Researcher: The target is an ACB domain-containing protein from Dothideomycetes: MAPSAEFTKAADDSKKLKQKPNNDELLELYALYKIGNGEDISKVSKPGMFDLTGKAKYNAWQKEVEAGTSAADAQKKYVAKVKELQSKYGSN

The starting binder is a nanobody, numbered sequentially along its chain: EVQLVESGGGLVQPGGSLRLSCAASGRGFIYLDTAWFRQAPGQEREFVAGIPWLGGKELYADSVRGRFTNSRDNSKNTLYLQMNSLRAEDTAVYYCAAGERGIRNGRPRMENFDYWGQGTLVTVSS

Computed backbone of the complex, before any changes:
Amino acid sequence: MAPSAEFTKAADDSKKLKQKPNNDELLELYALYKIGNGEDISKVSKPGMFDLTGKAKYNAWQKEVEAGTSAADAQKKYVAKVKELQSKYGSN
Amino acid sequence: EVQLVESGGGLVQPGGSLRLSCAASGRGFIYLDTAWFRQAPGQEREFVAGIPWLGGKELYADSVRGRFTNSRDNSKNTLYLQMNSLRAEDTAVYYCAAGERGIRNGRPRMENFDYWGQGTLVTVSS
Repeated sequence: MAPSAEFTKAADDSKKLKQKPNNDELLELYALYKIGNGEDISKVSKPGMFDLTGKAKYNAWQKEVEAGTSAADAQKKYVAKVKELQSKYGSN
Repeated sequence: EVQLVESGGGLVQPGGSLRLSCAASGRGFIYLDTAWFRQAPGQEREFVAGIPWLGGKELYADSVRGRFTNSRDNSKNTLYLQMNSLRAEDTAVYYCAAGERGIRNGRPRMENFDYWGQGTLVTVSS
């Protein structure tokens, strides 16, 4: 599935926030980005017990997959989240 | 797929400075761990500096701490390595690397990085 123009723009805009989002916000963006691009979590090995950062990324992605989020829905949610962060932190 | 291209290497005298750049292209670079590695002649490639994507401190090898500064400009998809107070033992080919889970539990292991640049040569000699 090709990403929408809005999703592509949101990904670019997420690089231009005046402050770095917190870890939970970054993990949400990450999960939606992976699903929005059609990436298949079943093709990624589970992180080891002591890889805490890898576990956080994997768990955030898995949670969104388990919620039933389609690639199209993930793109919309990603756009909405970036707009929320722009309002919270400012852009450019 | 991410592609990495290093630049900025060259010949410099001991005590001098260089700034290396790593230009990234491709989608998703902003969600990757990044690192600099180097390889001196006859030696194994070794970690120099790294930036985990999520949380954690910037990492430096003990041999470069206080002399090198690693930074990342997400708007330009570019990494930088500012190298000050250069020494002869800093002579090496420097490589930029990126990976989904390259830095695991604060440990940047070479085999965990998925994308590598071609390298740029830094020679520190009088």

Where does it sit?

Modeller: On a largely helical surface. Binder Tyr31, in CDR1, lies against target Leu29, Tyr30, Tyr33 and Tyr78. In CDR2, Trp53 and Leu54 cover the area around target Leu26. CDR3 reaches target Lys34, Lys57 and the loop from Ser45 to Asp51. These structures are computed, not measured, so read every binding effect as a prediction.

Researcher: For the first trial, if we introduce Arg104Ser in CDR3, should we expect improvement?

Modeller: No, expect no meaningful change. Arginine forms a salt bridge with target Asp51, while serine only rests against it. That charge pair seems dispensable, and the starting design remains the current lead.

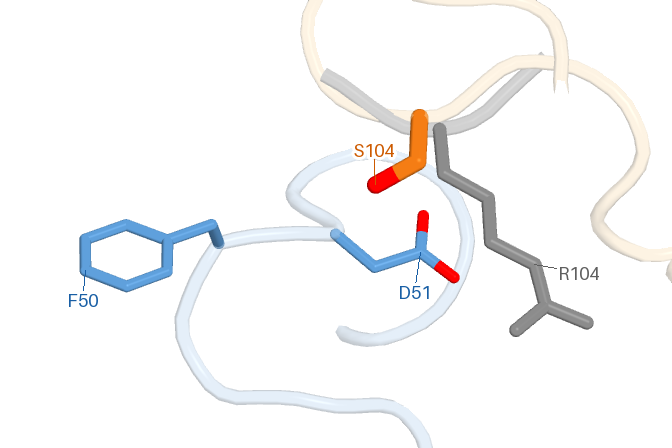
Arg104Ser near target Phe50 and Asp51, with the old side chain gray, the new one orange and target residues blue. Only one of the repeated predictions is pictured each time, with dashes for its possible hydrogen bonds; a bond that most other predictions lack is treated as absent in the text.

Researcher: Do Tyr31His and Arg101Gln together raise binding?

Modeller: They don't; predicted binding falls sharply, with no reliable placement of the binder. Tyr31 had supplied a broad ring and a hydrogen bond to target Tyr78. Arg101, in CDR3, had hydrogen-bonded to target Ser45 and lain against Pro47 and Gly54. Both replacements are shorter, and either could be responsible.

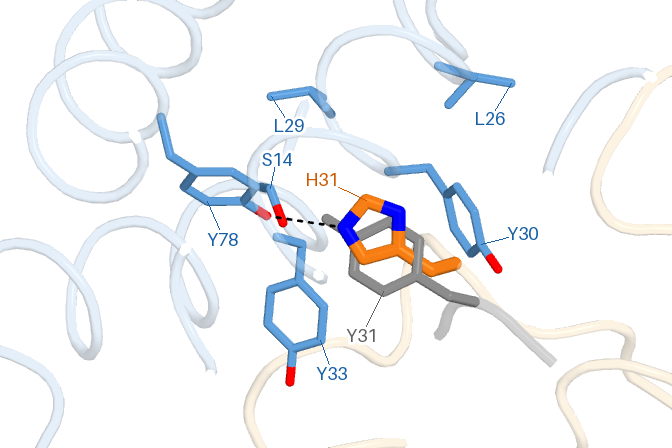
Tyr31His among target Leu29, Tyr30, Tyr33 and Tyr78.

Researcher: What do Leu54Ala and Glu100Phe do to the interaction?

Modeller: They loosen it greatly in the prediction, leaving the pose uncertain. Alanine has little to offer target Asn23, Leu26 and Leu27, which leucine covered. In CDR3, phenylalanine cannot replace glutamate's salt bridges to target Lys34 and Lys57. The two effects can't be separated.

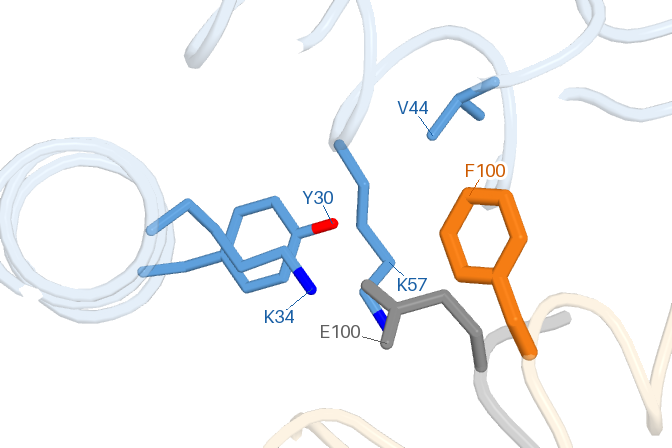
Glu100Phe, with the variant laid onto the earlier pose, near target Tyr30, Lys34 and Lys57.

Researcher: Should we expect a better binder from Asn105Trp, in CDR3?

Modeller: No, expect a decline. Asparagine only grazes target Phe50 and Asp51, and tryptophan adds a hydrogen bond to the Phe50 backbone. But binder Arg101 loses a hydrogen bond to target Ser45, and Glu100 stops packing against target Tyr30. The bulky ring may unsettle its own loop.

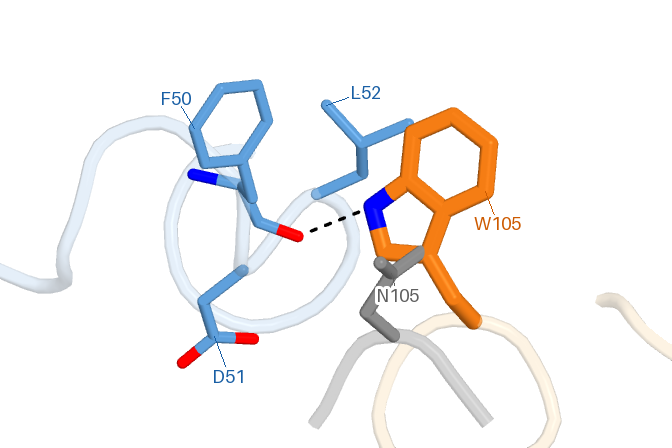
Asn105Trp beside target Phe50, Asp51 and Leu52.

Researcher: Does pairing Arg101Asn with Met110Pro, also in CDR3, strengthen binding?

Modeller: It doesn't; predicted binding drops. Asparagine gives up arginine's bonds to target Ser45 and only brushes Gly54 and Lys57. Target Lys57 also loses its salt bridge to binder Glu100 and its hydrogen bond to the Tyr31 backbone. Lost reach is a plausible cause, though proline, with no stable target contact itself, could distort the loop.

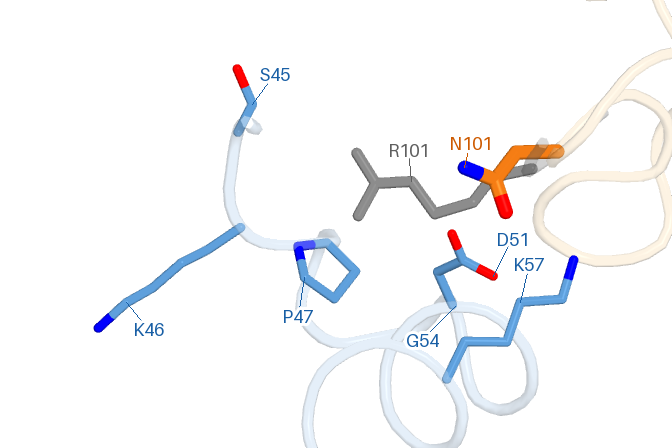
Arg101Asn near target Ser45, Pro47, Gly54 and Lys57.

Researcher: How does Arg109Ile, in the same loop, affect the interaction?

Modeller: It is predicted to loosen it. Neither residue makes lasting contact with the target, yet binder Glu100's packing on target Tyr30 and one of Arg101's bonds to target Ser45 disappear. The effect seems indirect, perhaps through CDR3's shape.

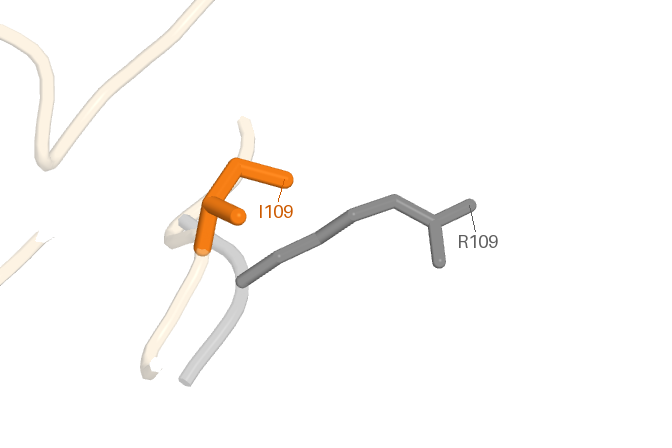
Arg109Ile, with no target residue close enough to be drawn.

Researcher: If we introduce Tyr31Met and Arg104Asn, should the binder improve?

Modeller: No, expect a steep decline, with no dependable pose. Methionine is hydrophobic but lacks the flat ring that lay against target Tyr30 and Tyr33, and the hydroxyl for Tyr78. Since serine was tolerated at binder position 104, suspicion falls mainly on losing Tyr31.

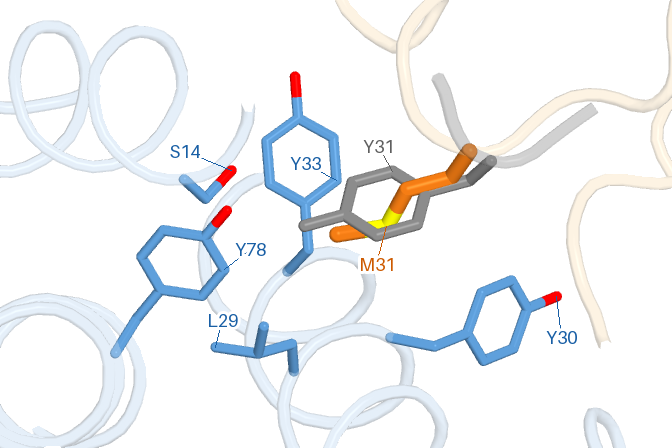
Tyr31Met among target Leu29, Tyr30, Tyr33 and Tyr78.

Researcher: Do Arg27Ile, in CDR1, and Trp53Tyr raise binding?

Modeller: They don't; they lower predicted binding greatly, and no convincing complex emerges. Arg27 had touched target Pro3, while Trp53 had lain against target Leu26, Tyr30 and Lys57. Keeping an aromatic ring at 53 doesn't preserve the fit in this pair, but the contacts don't reveal which substitution is responsible.

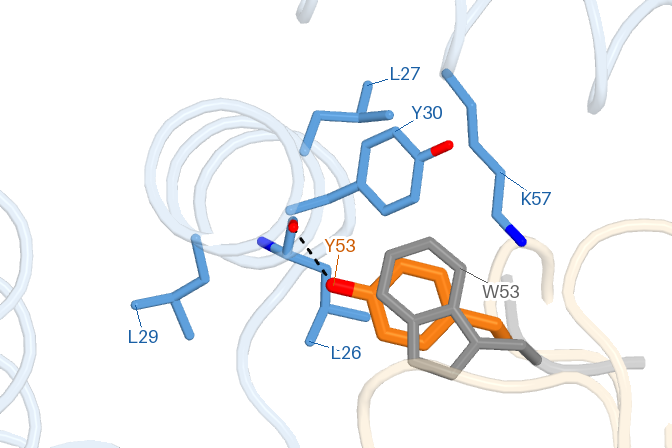
Trp53Tyr near target Leu26, Tyr30 and Lys57.

Researcher: What does Tyr31Asp with Arg101Gln do to the interaction?

Modeller: It loosens it severely in the model, and the pose is unresolved. Aspartate would bring a charge among target Leu29 and the tyrosine rings, where shedding water is probably costly. Glutamine again removes the arginine that reached target Ser45, so the blame may be shared.

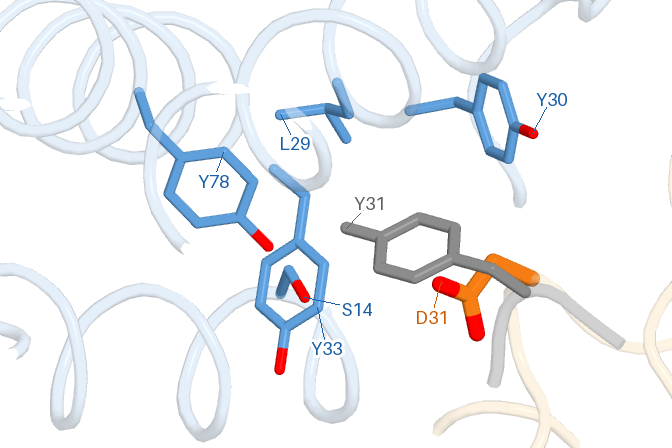
Tyr31Asp among target Leu29, Tyr30, Tyr33 and Tyr78.

Researcher: Should we expect improvement from Tyr31Pro alone?

Modeller: No, expect a large decline, again without a trustworthy pose. Here changing position 31 is enough by itself. Proline removes the aromatic packing and the bond to target Tyr78, and may also bend the backbone that bonded to target Lys57.

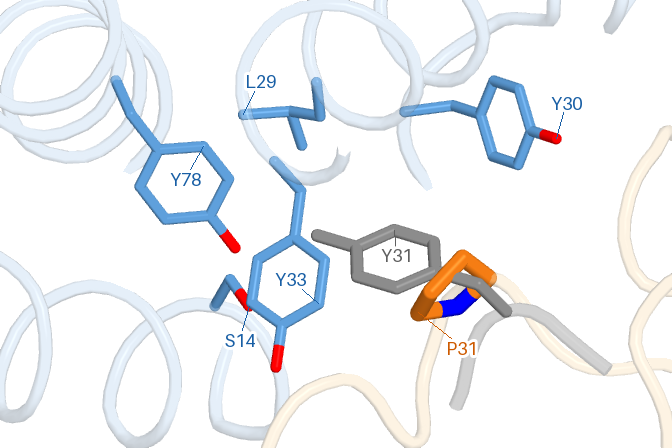
Tyr31Pro among target Leu29, Tyr30, Tyr33 and Tyr78.

Researcher: Does Trp53Met alone raise binding?

Modeller: It does, in the prediction, and this becomes the current lead. Methionine keeps tryptophan's contacts with target Leu26 and Lys57, and its backbone gains a hydrogen bond to target Lys20. Binder Arg27 settles against target Thr8 and Ala11, although Leu54 leaves target Leu26. A flexible hydrophobic chain may let the binder seat more comfortably than a rigid ring does.

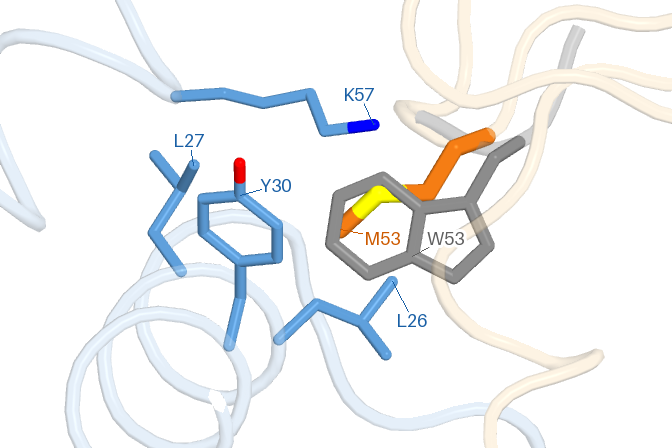
Trp53Met near target Leu26, Tyr30 and Lys57.

Researcher: On that lead, what does Arg27Asn do to the interaction?

Modeller: Nothing notable; the predicted interaction holds. Asparagine gives up arginine's contact with target Thr8 and salt bridge to Asp12, but keeps Ala11 and hydrogen-bonds to Lys15. Binder Arg101 also gains a salt bridge to target Asp51. The exchanges seem to balance, and the lead keeps Arg27.

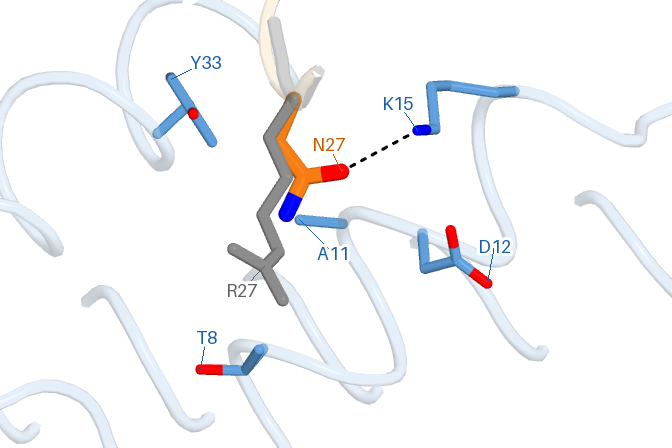
Arg27Asn near target Thr8, Ala11, Asp12 and Lys15.

Researcher: If we introduce Tyr31Ala and Pro52Val, should we expect a gain?

Modeller: No, expect a severe decline, with no credible placement. Alanine cannot fill the space against target Leu29, Tyr30 and Tyr33. Pro52, in CDR2, had only skimmed target Lys20. Losing the tyrosine is the likelier cause, though this trial doesn't isolate it.

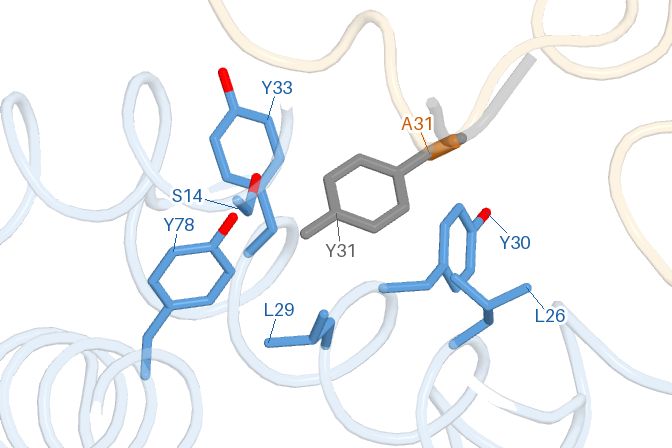
Tyr31Ala among target Leu29, Tyr30, Tyr33 and Tyr78.

Researcher: Do Arg27Leu and Met53Thr improve binding?

Modeller: They don't; predicted binding weakens. Leucine lies against target Thr8, Ala11, Asp12 and Tyr33 but cannot form the salt bridge. Threonine loses methionine's contact with target Leu26 and backbone bond to Lys20, and scarcely reaches Lys57. It may be too short, though leucine could contribute.

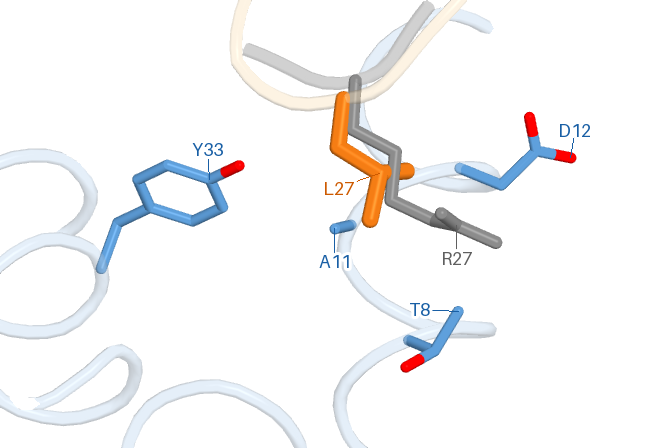
Arg27Leu near target Thr8, Ala11, Asp12 and Tyr33.

Researcher: What do Gly28Ala, in CDR1, and Arg101Tyr do to the interaction?

Modeller: They are predicted to loosen it greatly, despite new contacts. Alanine presses on target Tyr33, which glycine only grazed. Tyrosine hydrogen-bonds to target Tyr30 and stays against Gly54, but abandons Ser45 and Pro47. Losing that hold on the target loop could explain it, as could a methyl group constraining CDR1.

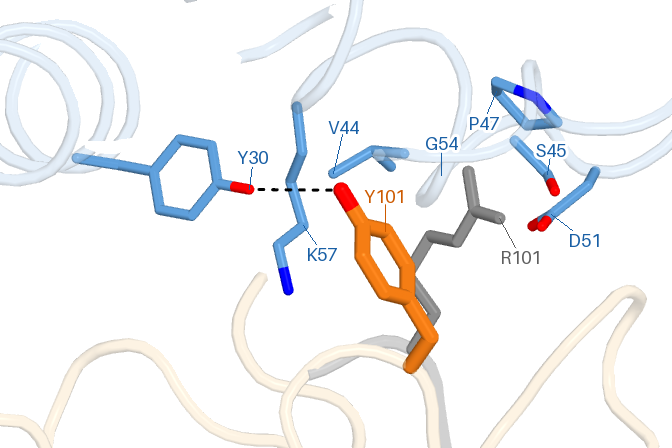
Arg101Tyr near target Tyr30, Ser45, Pro47 and Gly54.

Researcher: Should we expect improvement from Gly26Asn, in CDR1, with Glu100Asp?

Modeller: Yes, improvement is expected, and both join Met53 in the current lead. Aspartate, though shorter, keeps glutamate's salt bridges to target Lys34 and Lys57 and its hydrogen bond to Tyr30. Position 26 loses its backbone bond to target Lys15, but binder framework residues Ser75 and Asn77 gain hydrogen bonds to that lysine. Those may help, but neither substitution can be credited alone.

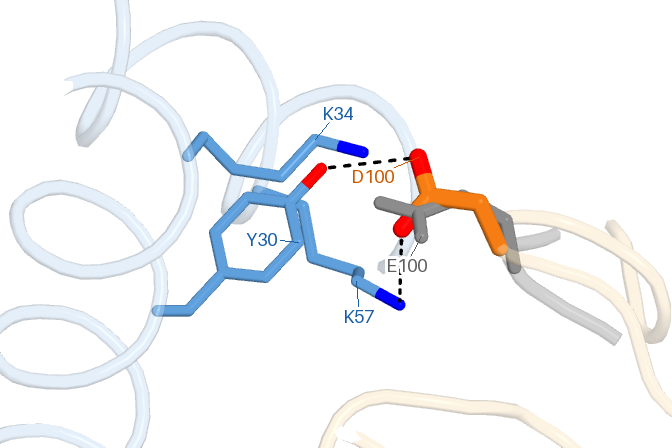
Glu100Asp with target Tyr30, Lys34 and Lys57.

Researcher: Does Pro52Val with Gly102Ala, in CDR3, raise binding?

Modeller: It does, by prediction, and both are carried forward. Valine packs against target Thr53, whereas proline has no stable contact in the preceding lead. Position 102 stays clear of the target, though alanine could stiffen CDR3. Some binder contacts go: Met53 with target Tyr30, and the backbone bonds from Ser75 to target Lys15 and Asp100 to target Lys57. The source of the gain is uncertain, but valine's presence here supports blaming Tyr31Ala earlier.

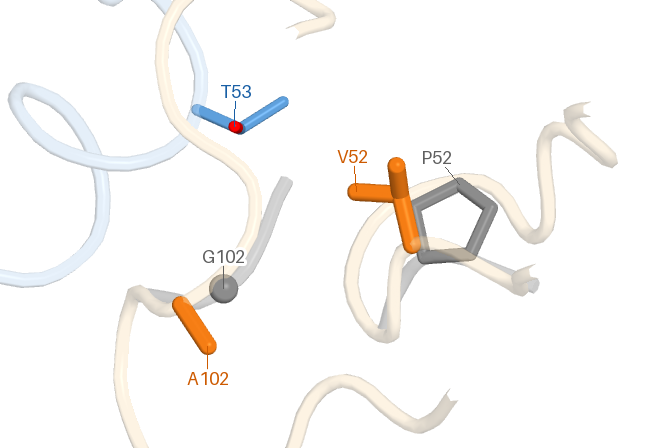
Pro52Val and Gly102Ala, shown with target Thr53.

Researcher: Which design is best overall?

Modeller: The one carrying Gly26Asn, Pro52Val, Trp53Met, Glu100Asp and Gly102Ala. It has a confidently modelled interface and is predicted to bind far better than the start.

Its sequence is: EVQLVESGGGLVQPGGSLRLSCAASNRGFIYLDTAWFRQAPGQEREFVAGIVMLGGKELYADSVRGRFTNSRDNSKNTLYLQMNSLRAEDTAVYYCAAGDRAIRNGRPRMENFDYWGQGTLVTVSS

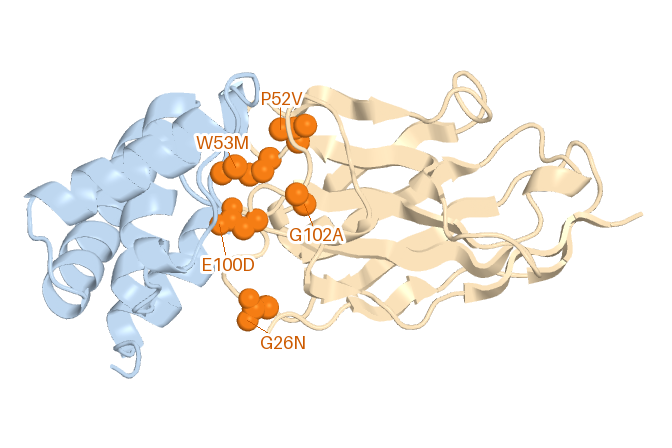
The final complex, with the target pale blue, the binder pale orange and side chains that differ from the start as orange spheres.

Researcher: So what does this target want from a binder?

Modeller: The predictions favor tyrosine at binder position 31, packed against target Leu29, Tyr30 and Tyr33 and hydrogen-bonded to Tyr78. Every variant lacking it fares far worse, though only proline appears alone. They also favor an acidic side chain at 100 for target Lys34 and Lys57, and arginine at 101 to reach target Ser45 and Pro47, both on evidence from paired substitutions.

In CDR2, they favor flexible methionine at 53 against target Leu26, the only gain traced to a single substitution. More tentatively, hydrophobic Val52 and Leu54 suit target Thr53 and Leu27. Binder positions 27 and 104 each tolerate a small polar residue in place of a salt-bridging arginine.

They argue against tryptophan at 105 and isoleucine at 109, and against any new contact that comes at the expense of the central ones.